# A minibinder against a bacterial DUF6869 domain-containing protein

The surface this binder covers on the target, a bacterial DUF6869 domain-containing protein, is part helix and part loop. The helices mix aromatic and aliphatic side chains with charged ones, and the adjoining loops offer exposed tryptophans and free backbone groups. The 65-residue binder lays its third helix across this surface, while its first helix meets one of the loops.

Target sequence: MNEMDWQSLIDAWIAGTDAGPNSLEYEKNWWAIKKVMDWTFQNNHDLLWQFILRTYQRELTDRTLDVLAAGPLEDLISKYGSIYIDRIEILAKKDECFNYLLGGVWQNTASDDIWVRVLQLRREVW

Starting binder sequence: MPTTKELSQLARILAGYAFFLEYKEKTGKDATEEEIEEFLNSYEGKGYHIDFKVLLAKIVRALRQ

Structure prediction before any mutation:
Amino acid sequence: MNEMDWQSLIDAWIAGTDAGPNSLEYEKNWWAIKKVMDWTFQNNHDLLWQFILRTYQRELTDRTLDVLAAGPLEDLISKYGSIYIDRIEILAKKDECFNYLLGGVWQNTASDDIWVRVLQLRREVW
Amino acid sequence: MPTTKELSQLARILAGYAFFLEYKEKTGKDATEEEIEEFLNSYEGKGYHIDFKVLLAKIVRALRQ
Repeated sequence: MNEMDWQSLIDAWIAGTDAGPNSLEYEKNWWAIKKVMDWTFQNNHDLLWQFILRTYQRELTDRTLDVLAAGPLEDLISKYGSIYIDRIEILAKKDECFNYLLGGVWQNTASDDIWVRVLQLRREVW
Repeated sequence: MPTTKELSQLARILAGYAFFLEYKEKTGKDATEEEIEEFLNSYEGKGYHIDFKVLLAKIVRALRQ
């Protein structure tokens, strides 16, 4: 995906997520929300990781930050934690915003080995 | 206090129950266990699950003080 494609996707995802599922804005932007969910279902974990990296740096409402943690980031850790945990550790140690985002992640189906490492990294559980 | 694994399972149950209530309202019939599970594995069902996780997280934080 090129930079314009990323910008369009992230703008749509944020707009739909912030508005919530009982809104016209959500319906308009469902294509983006579905696409991000589909990356988890289709094992496109590289795209999922890039989406997370780009999106957490945006200015987000509390609701949209909650969804980013509980959806995409939790999916990444639950299904692809063995691939990404080293990168997550590096980023969480140097970036307070990313560390804060981890506070909204639940274990869900993450392996105990990966989950222990997440718990050791994050400074706040919210 | 429940673990986050248990809380995620509870959120999934709530998502399924929300679907059951909506299905009943729209069709006049009870969704089967199979229909509920099919919904929960769909894109829309994943969205419900995430929303209930967000709701439960807010409740748990409020109870912790």

All structures and binding effects here are computed, not measured. Each candidate is built on the incumbent, the best design so far, and compared with it.

At the outset, the binder's T4, K5, L7 and S8 on helix 1 lie along the target's W106–N108 loop. On helix 3, Y43 and K46 cover the target's M37 and F41, I50 and V54 rest against its V67, and R61 reaches its W126. The binder's K46, D51 and K53 form salt bridges with the target's D75, R63 and E74, respectively.

## Helix 3 and the target's loops

Following A57I, the binder is predicted to bind less tightly. Alanine at this helix 3 position only grazes the target's W106, whereas isoleucine lies against G104, W106 and W126. The added contact does not explain the loss, but a branched, purely nonpolar side chain may be a poor match for a site that includes exposed backbone.

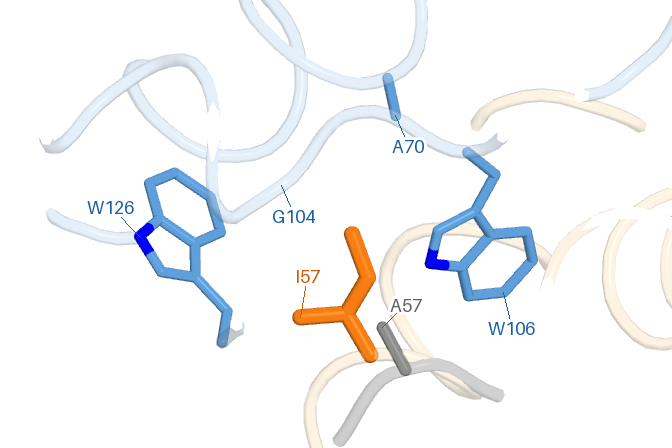
A57I beside the target's A70, G104, W106 and W126, with the old side chain gray, the new one orange and the target's residues blue. In every panel, a dashed line is a polar contact in that particular model; some don't hold up in repeat predictions, and the text doesn't count them.

Predicted binding with L56M+R61L worsens sharply. In the incumbent's helix 3, L56 brushes the target's W106, while R61 lies against W126 and hydrogen bonds to its backbone. The candidate cannot be placed reliably on the target. Leucine lacks arginine's reach and polar tip, but the two substitutions come together and neither can be singled out.

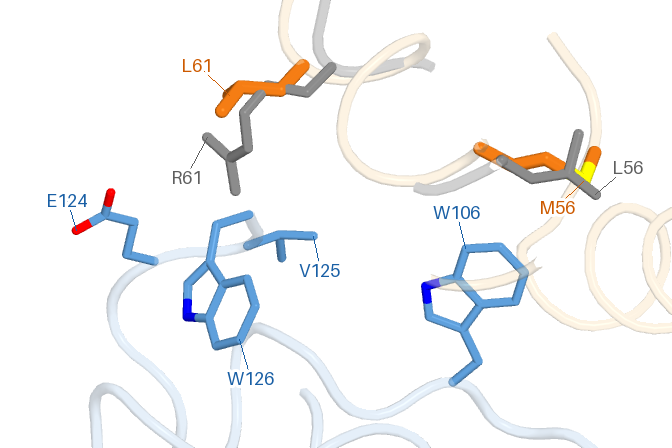
L56M+R61L near the target's W106, E124, V125 and W126.

The computed outcome of K5R+I50N is a large loss of binding, with no dependable placement of the binder. K5 on helix 1 had rested against the target's Q107, and I50 on helix 3 against V67 and G71. Arginine keeps the charge, whereas asparagine puts a polar amide on a nonpolar patch. That makes I50N the likelier cause, though the pair cannot settle it.

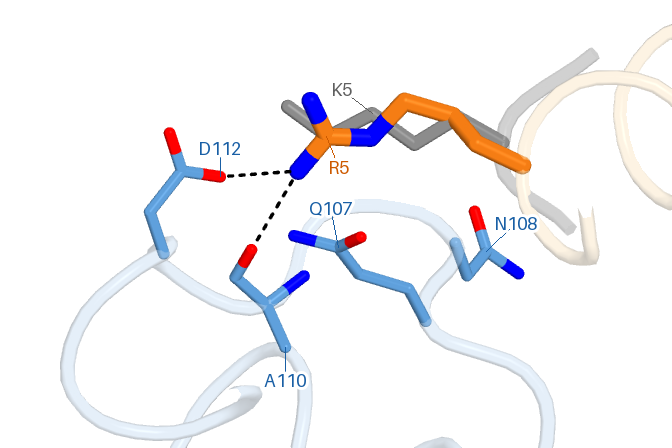
K5R beside the target's Q107, N108, A110 and D112.

The R64L substitution greatly reduces predicted affinity, and the complex becomes uncertain. R64, at the end of helix 3, makes only glancing contact with the target's V125, too little to explain the result. Perhaps this exposed position needs a charged, water-friendly side chain.

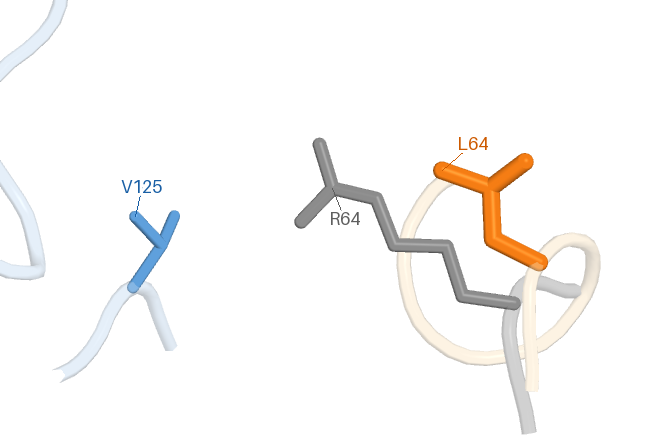
R64L beside the target's V125.

## Around the target's W106 and along helix 3

Adding K5S+A57G to the binder should make binding much weaker. Serine makes no lasting contact where lysine met the target's Q107, and glycine only skims W106 and W126. Helix 1 also rearranges: T4 loses its hydrogen bond to the target's Q107 backbone, and S8 leaves N108 for W106. The shorter side chain at position 5 could loosen this end, and glycine could destabilize helix 3, so either may contribute.

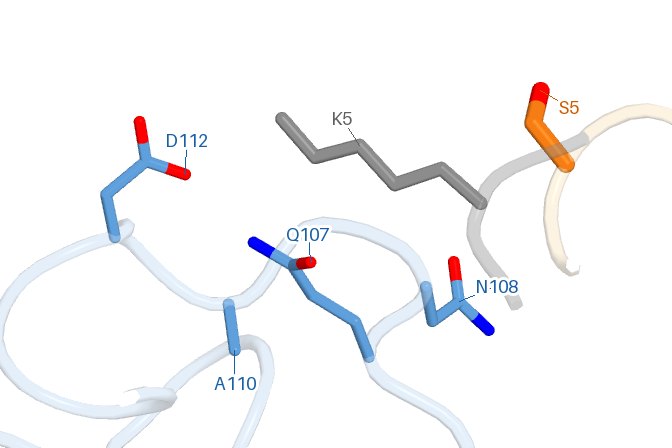
K5S beside the target's Q107, N108, A110 and D112.

In the model, binding after L56F falls far below the incumbent's. Phenylalanine makes no more of the target's W106 than leucine does. The binder's D51 gains contact with the target's P21, but T4 loses its hydrogen bond to Q107 and S8 lets go of N108. I suspect the ring changes how the binder's helices sit together, drawing helix 1 off the loop.

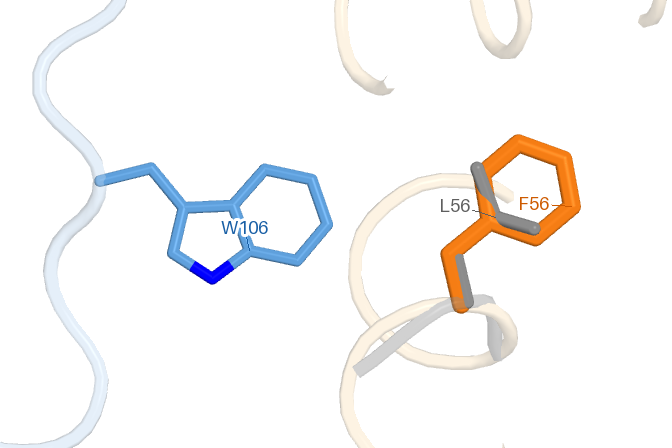
L56F beside the target's W106.

Following S8R+N41A, the binder is expected to bind far less tightly, and its position on the target is unresolved. S8 had nestled against the target's N108 and hydrogen bonded to it, while N41 on helix 2 only brushed the target's F41. Arginine may be too large for that close approach, although a contribution from N41A cannot be excluded.

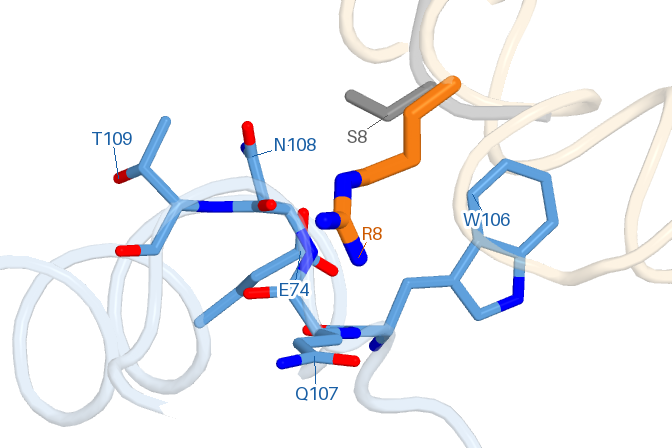
S8R, with the variant laid onto the earlier design's pose, near the target's E74, W106, Q107, N108 and T109.

Modelled binding with L56I worsens, though less severely than with phenylalanine. Isoleucine actually makes fuller contact with the target's W106 than leucine does, so the contacts do not account for the decline. Branching next to the backbone is less comfortable in a helix, and leucine's shape may matter more to the binder's own fold than to the target.

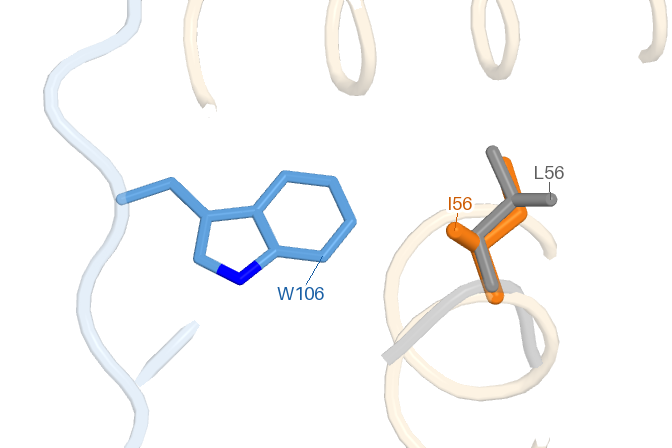
L56I beside the target's W106.

The predicted outcome of R61I is a large loss of binding. Arginine lies along the target's W126 and bonds to its backbone; with isoleucine there is no trustworthy arrangement of the complex. Because this substitution stands alone, it shows that position 61 is sensitive in its own right. Together with the earlier leucine, it suggests that the site prefers a long, positively charged side chain to a shorter hydrophobic one.

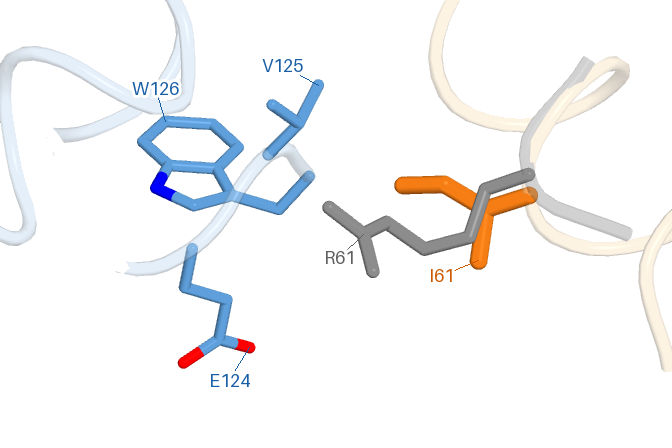
R61I near the target's E124, V125 and W126.

The L7I+K46M pair strongly reduces computed affinity and leaves the binding mode undefined. L7 on helix 1 had leaned on the target's W106. K46 on helix 3 had run its hydrocarbon stem over M37 and F41 and paired its charge with D75. Methionine can mimic the stem but not the salt bridge, a plausible cost, although reshaping position 7 could also hurt.

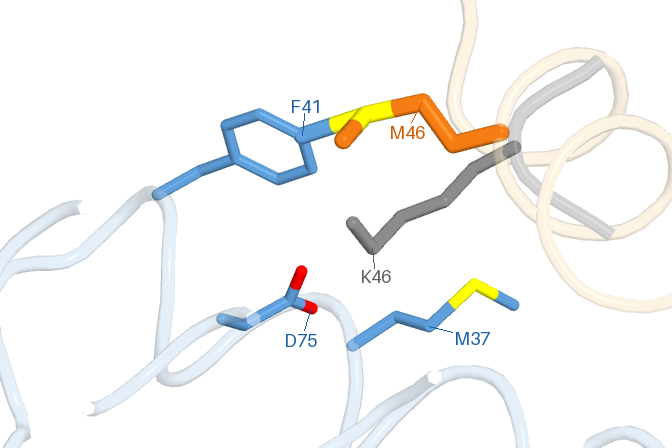
K46M beside the target's M37, F41 and D75.

## Across the middle and edges of the interface

Adding A57K should make binding tighter, and this candidate becomes the incumbent. Where alanine only grazed the target's W106, lysine lies against G104, W106 and W126 and hydrogen bonds to the G104 backbone. Isoleucine reached the same residues and fared worse, so filling the space is apparently not enough. Lysine's advantage probably comes from a flexible stem that follows the tryptophans and an amino group that satisfies the backbone.

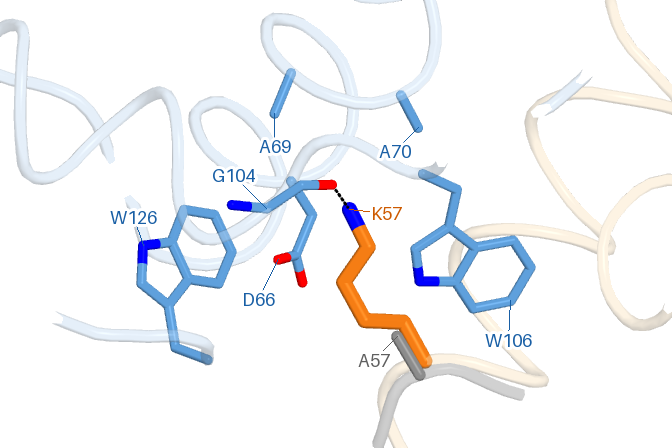
A57K among the target's D66, A69, A70, G104, W106 and W126.

Modelled binding after N41F+L56V drops far below that of the new incumbent. The phenylalanine on helix 2 finds no stable partner, and valine only brushes the target's W106, against which L56 now sits properly. The binder's Y48 and D51 pick up the target's P21, and I50 picks up A70. Meanwhile T4 and S8 lose their hydrogen bonds to the target's loop and K5 leaves Q107. This resembles the shift with L56F, which hints at position 56 without isolating it.

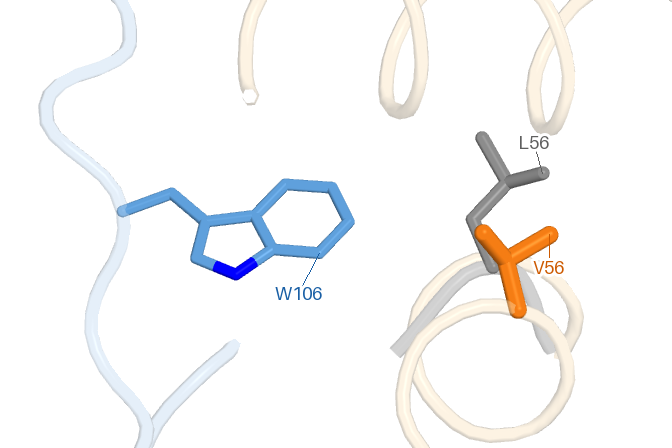
L56V beside the target's W106.

Following V54N, the binder is predicted to bind much less tightly, with no convincing docked position. V54 sits midway along helix 3, against the target's D66 and V67. Asparagine is similar in size, but its amide is costly to take out of water and it is a poor helix former. A compact nonpolar side chain seems to suit this central spot.

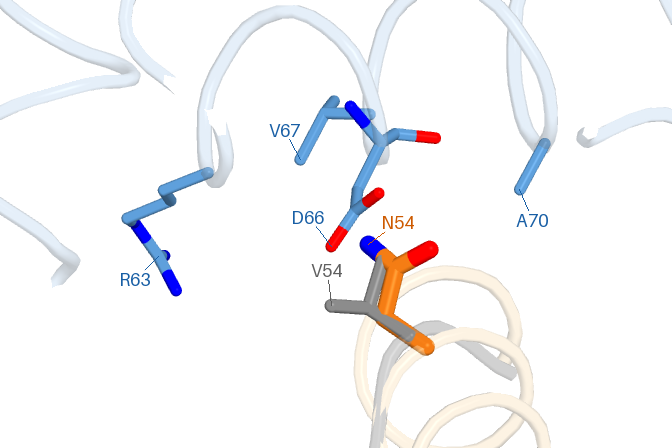
V54N beside the target's R63, D66, V67 and A70.

Computed binding with T4M worsens markedly. Methionine keeps threonine's contact with the target's W106 but loses the hydrogen bond to the Q107 backbone. The same bond disappears in several other poor candidates, and here a single substitution removes it directly. It probably helps hold the start of helix 1 against the loop.

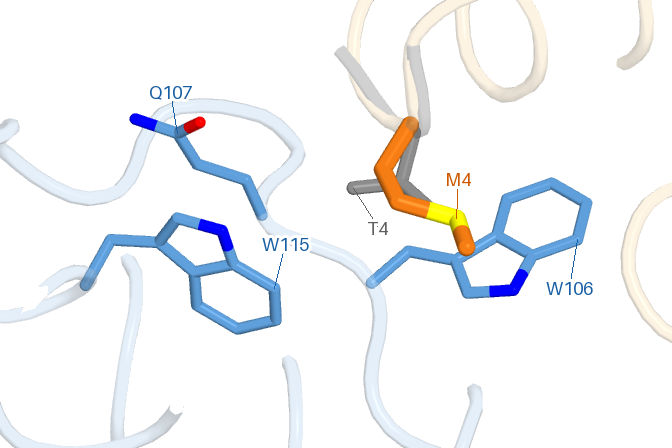
T4M beside the target's W106, Q107 and W115.

The expected outcome of D51E is a gain in binding, and it joins A57K in the incumbent. Glutamate on helix 3 keeps the salt bridge with the target's R63 and adds contact with P21. Its extra methylene may let it reach both comfortably, and glutamate also favors helices more than aspartate does. The binder's R61 loses its hydrogen bond to the target's W126 backbone, so that bond alone is unlikely to explain why arginine matters there.

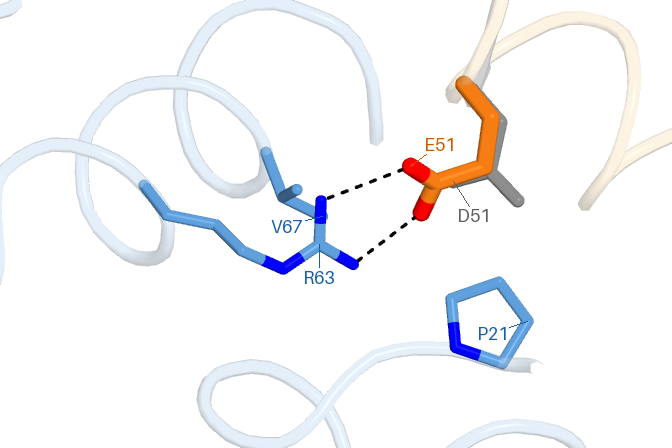
D51E beside the target's P21, R63 and V67.

## The target's helical patch from W30 to F41

The N41D substitution is essentially neutral for predicted affinity and is not kept. Like asparagine, aspartate on helix 2 only skims the target's F41, so the new charge has little to engage. Farther away, the binder's R64 gains a hydrogen bond to the target's V125 backbone, with no net benefit.

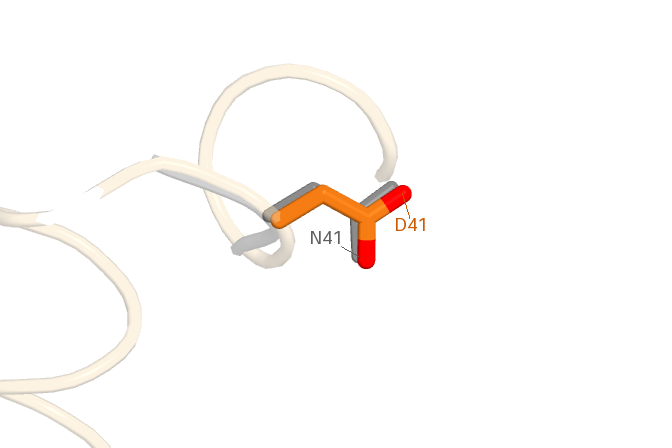
N41D, with no target residue close enough to be drawn.

Adding E44R should make binding no different, and the incumbent stands. Glutamate, near the start of helix 3, just brushes the target's W30; arginine lies against that ring and forms a salt bridge with E27. These look like good contacts, but an ion pair on an exposed rim may only repay the cost of displacing water and ordering a long side chain.

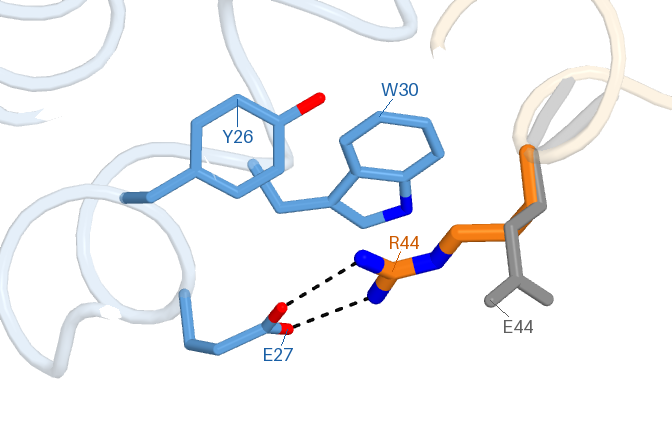
E44R beside the target's Y26, E27 and W30.

In the model, binding after Y43F moves neither up nor down to any real extent, so tyrosine stays. Phenylalanine on helix 3 covers the same target residues, W30, K34, M37, D38 and F41, but cannot hydrogen bond to D38. The ring's contacts therefore seem to supply most of what tyrosine contributes.

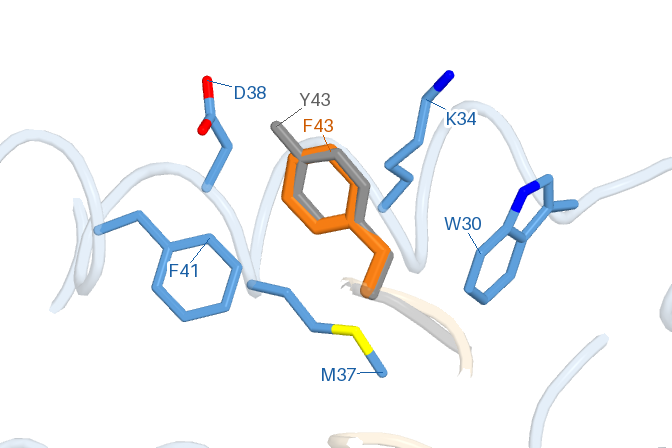
Y43F among the target's W30, K34, M37, D38 and F41.

Following S8A+Y43H, the binder is predicted to bind more tightly, and both substitutions are carried forward. Alanine stays against the target's N108 without serine's hydrogen bond. Histidine keeps tyrosine's contacts, including the hydrogen bond to the target's D38, while the binder's L56 eases away from W106. No added contact explains the gain. Alanine may steady helix 1, or the smaller polar ring may fit better beside D38, but their effects cannot be separated.

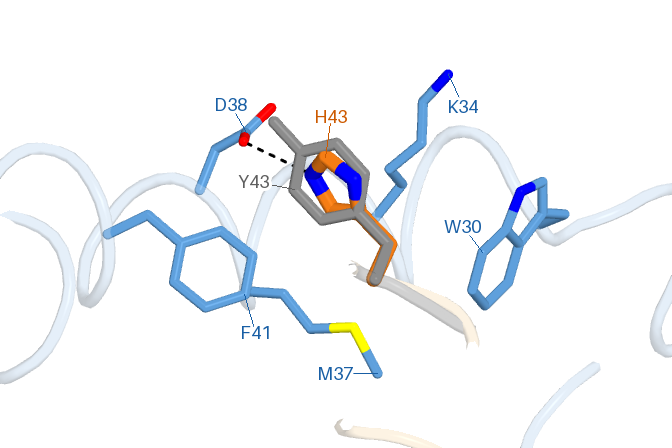
Y43H among the target's W30, K34, M37, D38 and F41.

## The interface as a whole

The best design carries S8A+Y43H+D51E+A57K. Its predicted binding is far better than that of the starting design, and its interface is modelled with confidence.

Final binder sequence: MPTTKELAQLARILAGYAFFLEYKEKTGKDATEEEIEEFLNSHEGKGYHIEFKVLLKKIVRALRQ

In this complex, the binder's K57 and R61 both form salt bridges with the target's D66, which offers another likely reason for positive charge at those positions. The binder's K5 also pairs with the target's D112, and R64 hydrogen bonds to the target's V125 backbone.

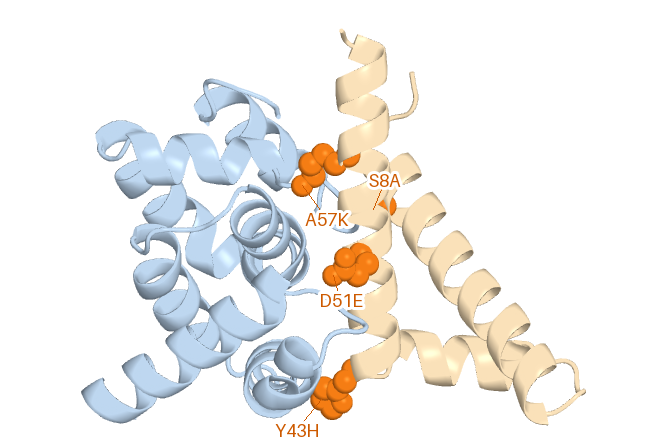
The whole final complex, with the target pale blue, the binder pale orange and the side chains that differ from the start as orange spheres.

## What this target wants

Along helix 3, the predictions favor a nonpolar center flanked by long, charged side chains. The binder's I50 and V54 cover the target's helix from D66 to G71, while K46, E51 and K53 answer its D75, R63 and E74. The case for V54 and E51 rests on single substitutions; I50 and K46 change only in pairs, and K53 is untested. Toward the end of the helix, lysine at 57 and arginine at 61 and 64 suit the target's mix of tryptophan rings, open backbone and acidic D66. Position 43 appears to want an aromatic ring on the target's W30–F41 patch, where a hydrogen bond to D38 looks optional.

On helix 1, the predictions favor a small hydrogen-bonding residue at 4 for the target's Q107 backbone and a small side chain at 8 against N108, with K5 and L7 retained. Leucine remains the preferred residue at 56, despite its modest contact with the target.

The substitutions to avoid, by these predictions, are branched hydrophobic residues at 57, 61 and 64, asparagine at 54, methionine at 4, and reshaping of L56. New charges at the rim, at binder positions 41 and 44, bring no expected gain, and extra contact is a poor guide to improvement unless its chemistry matches the target's surface.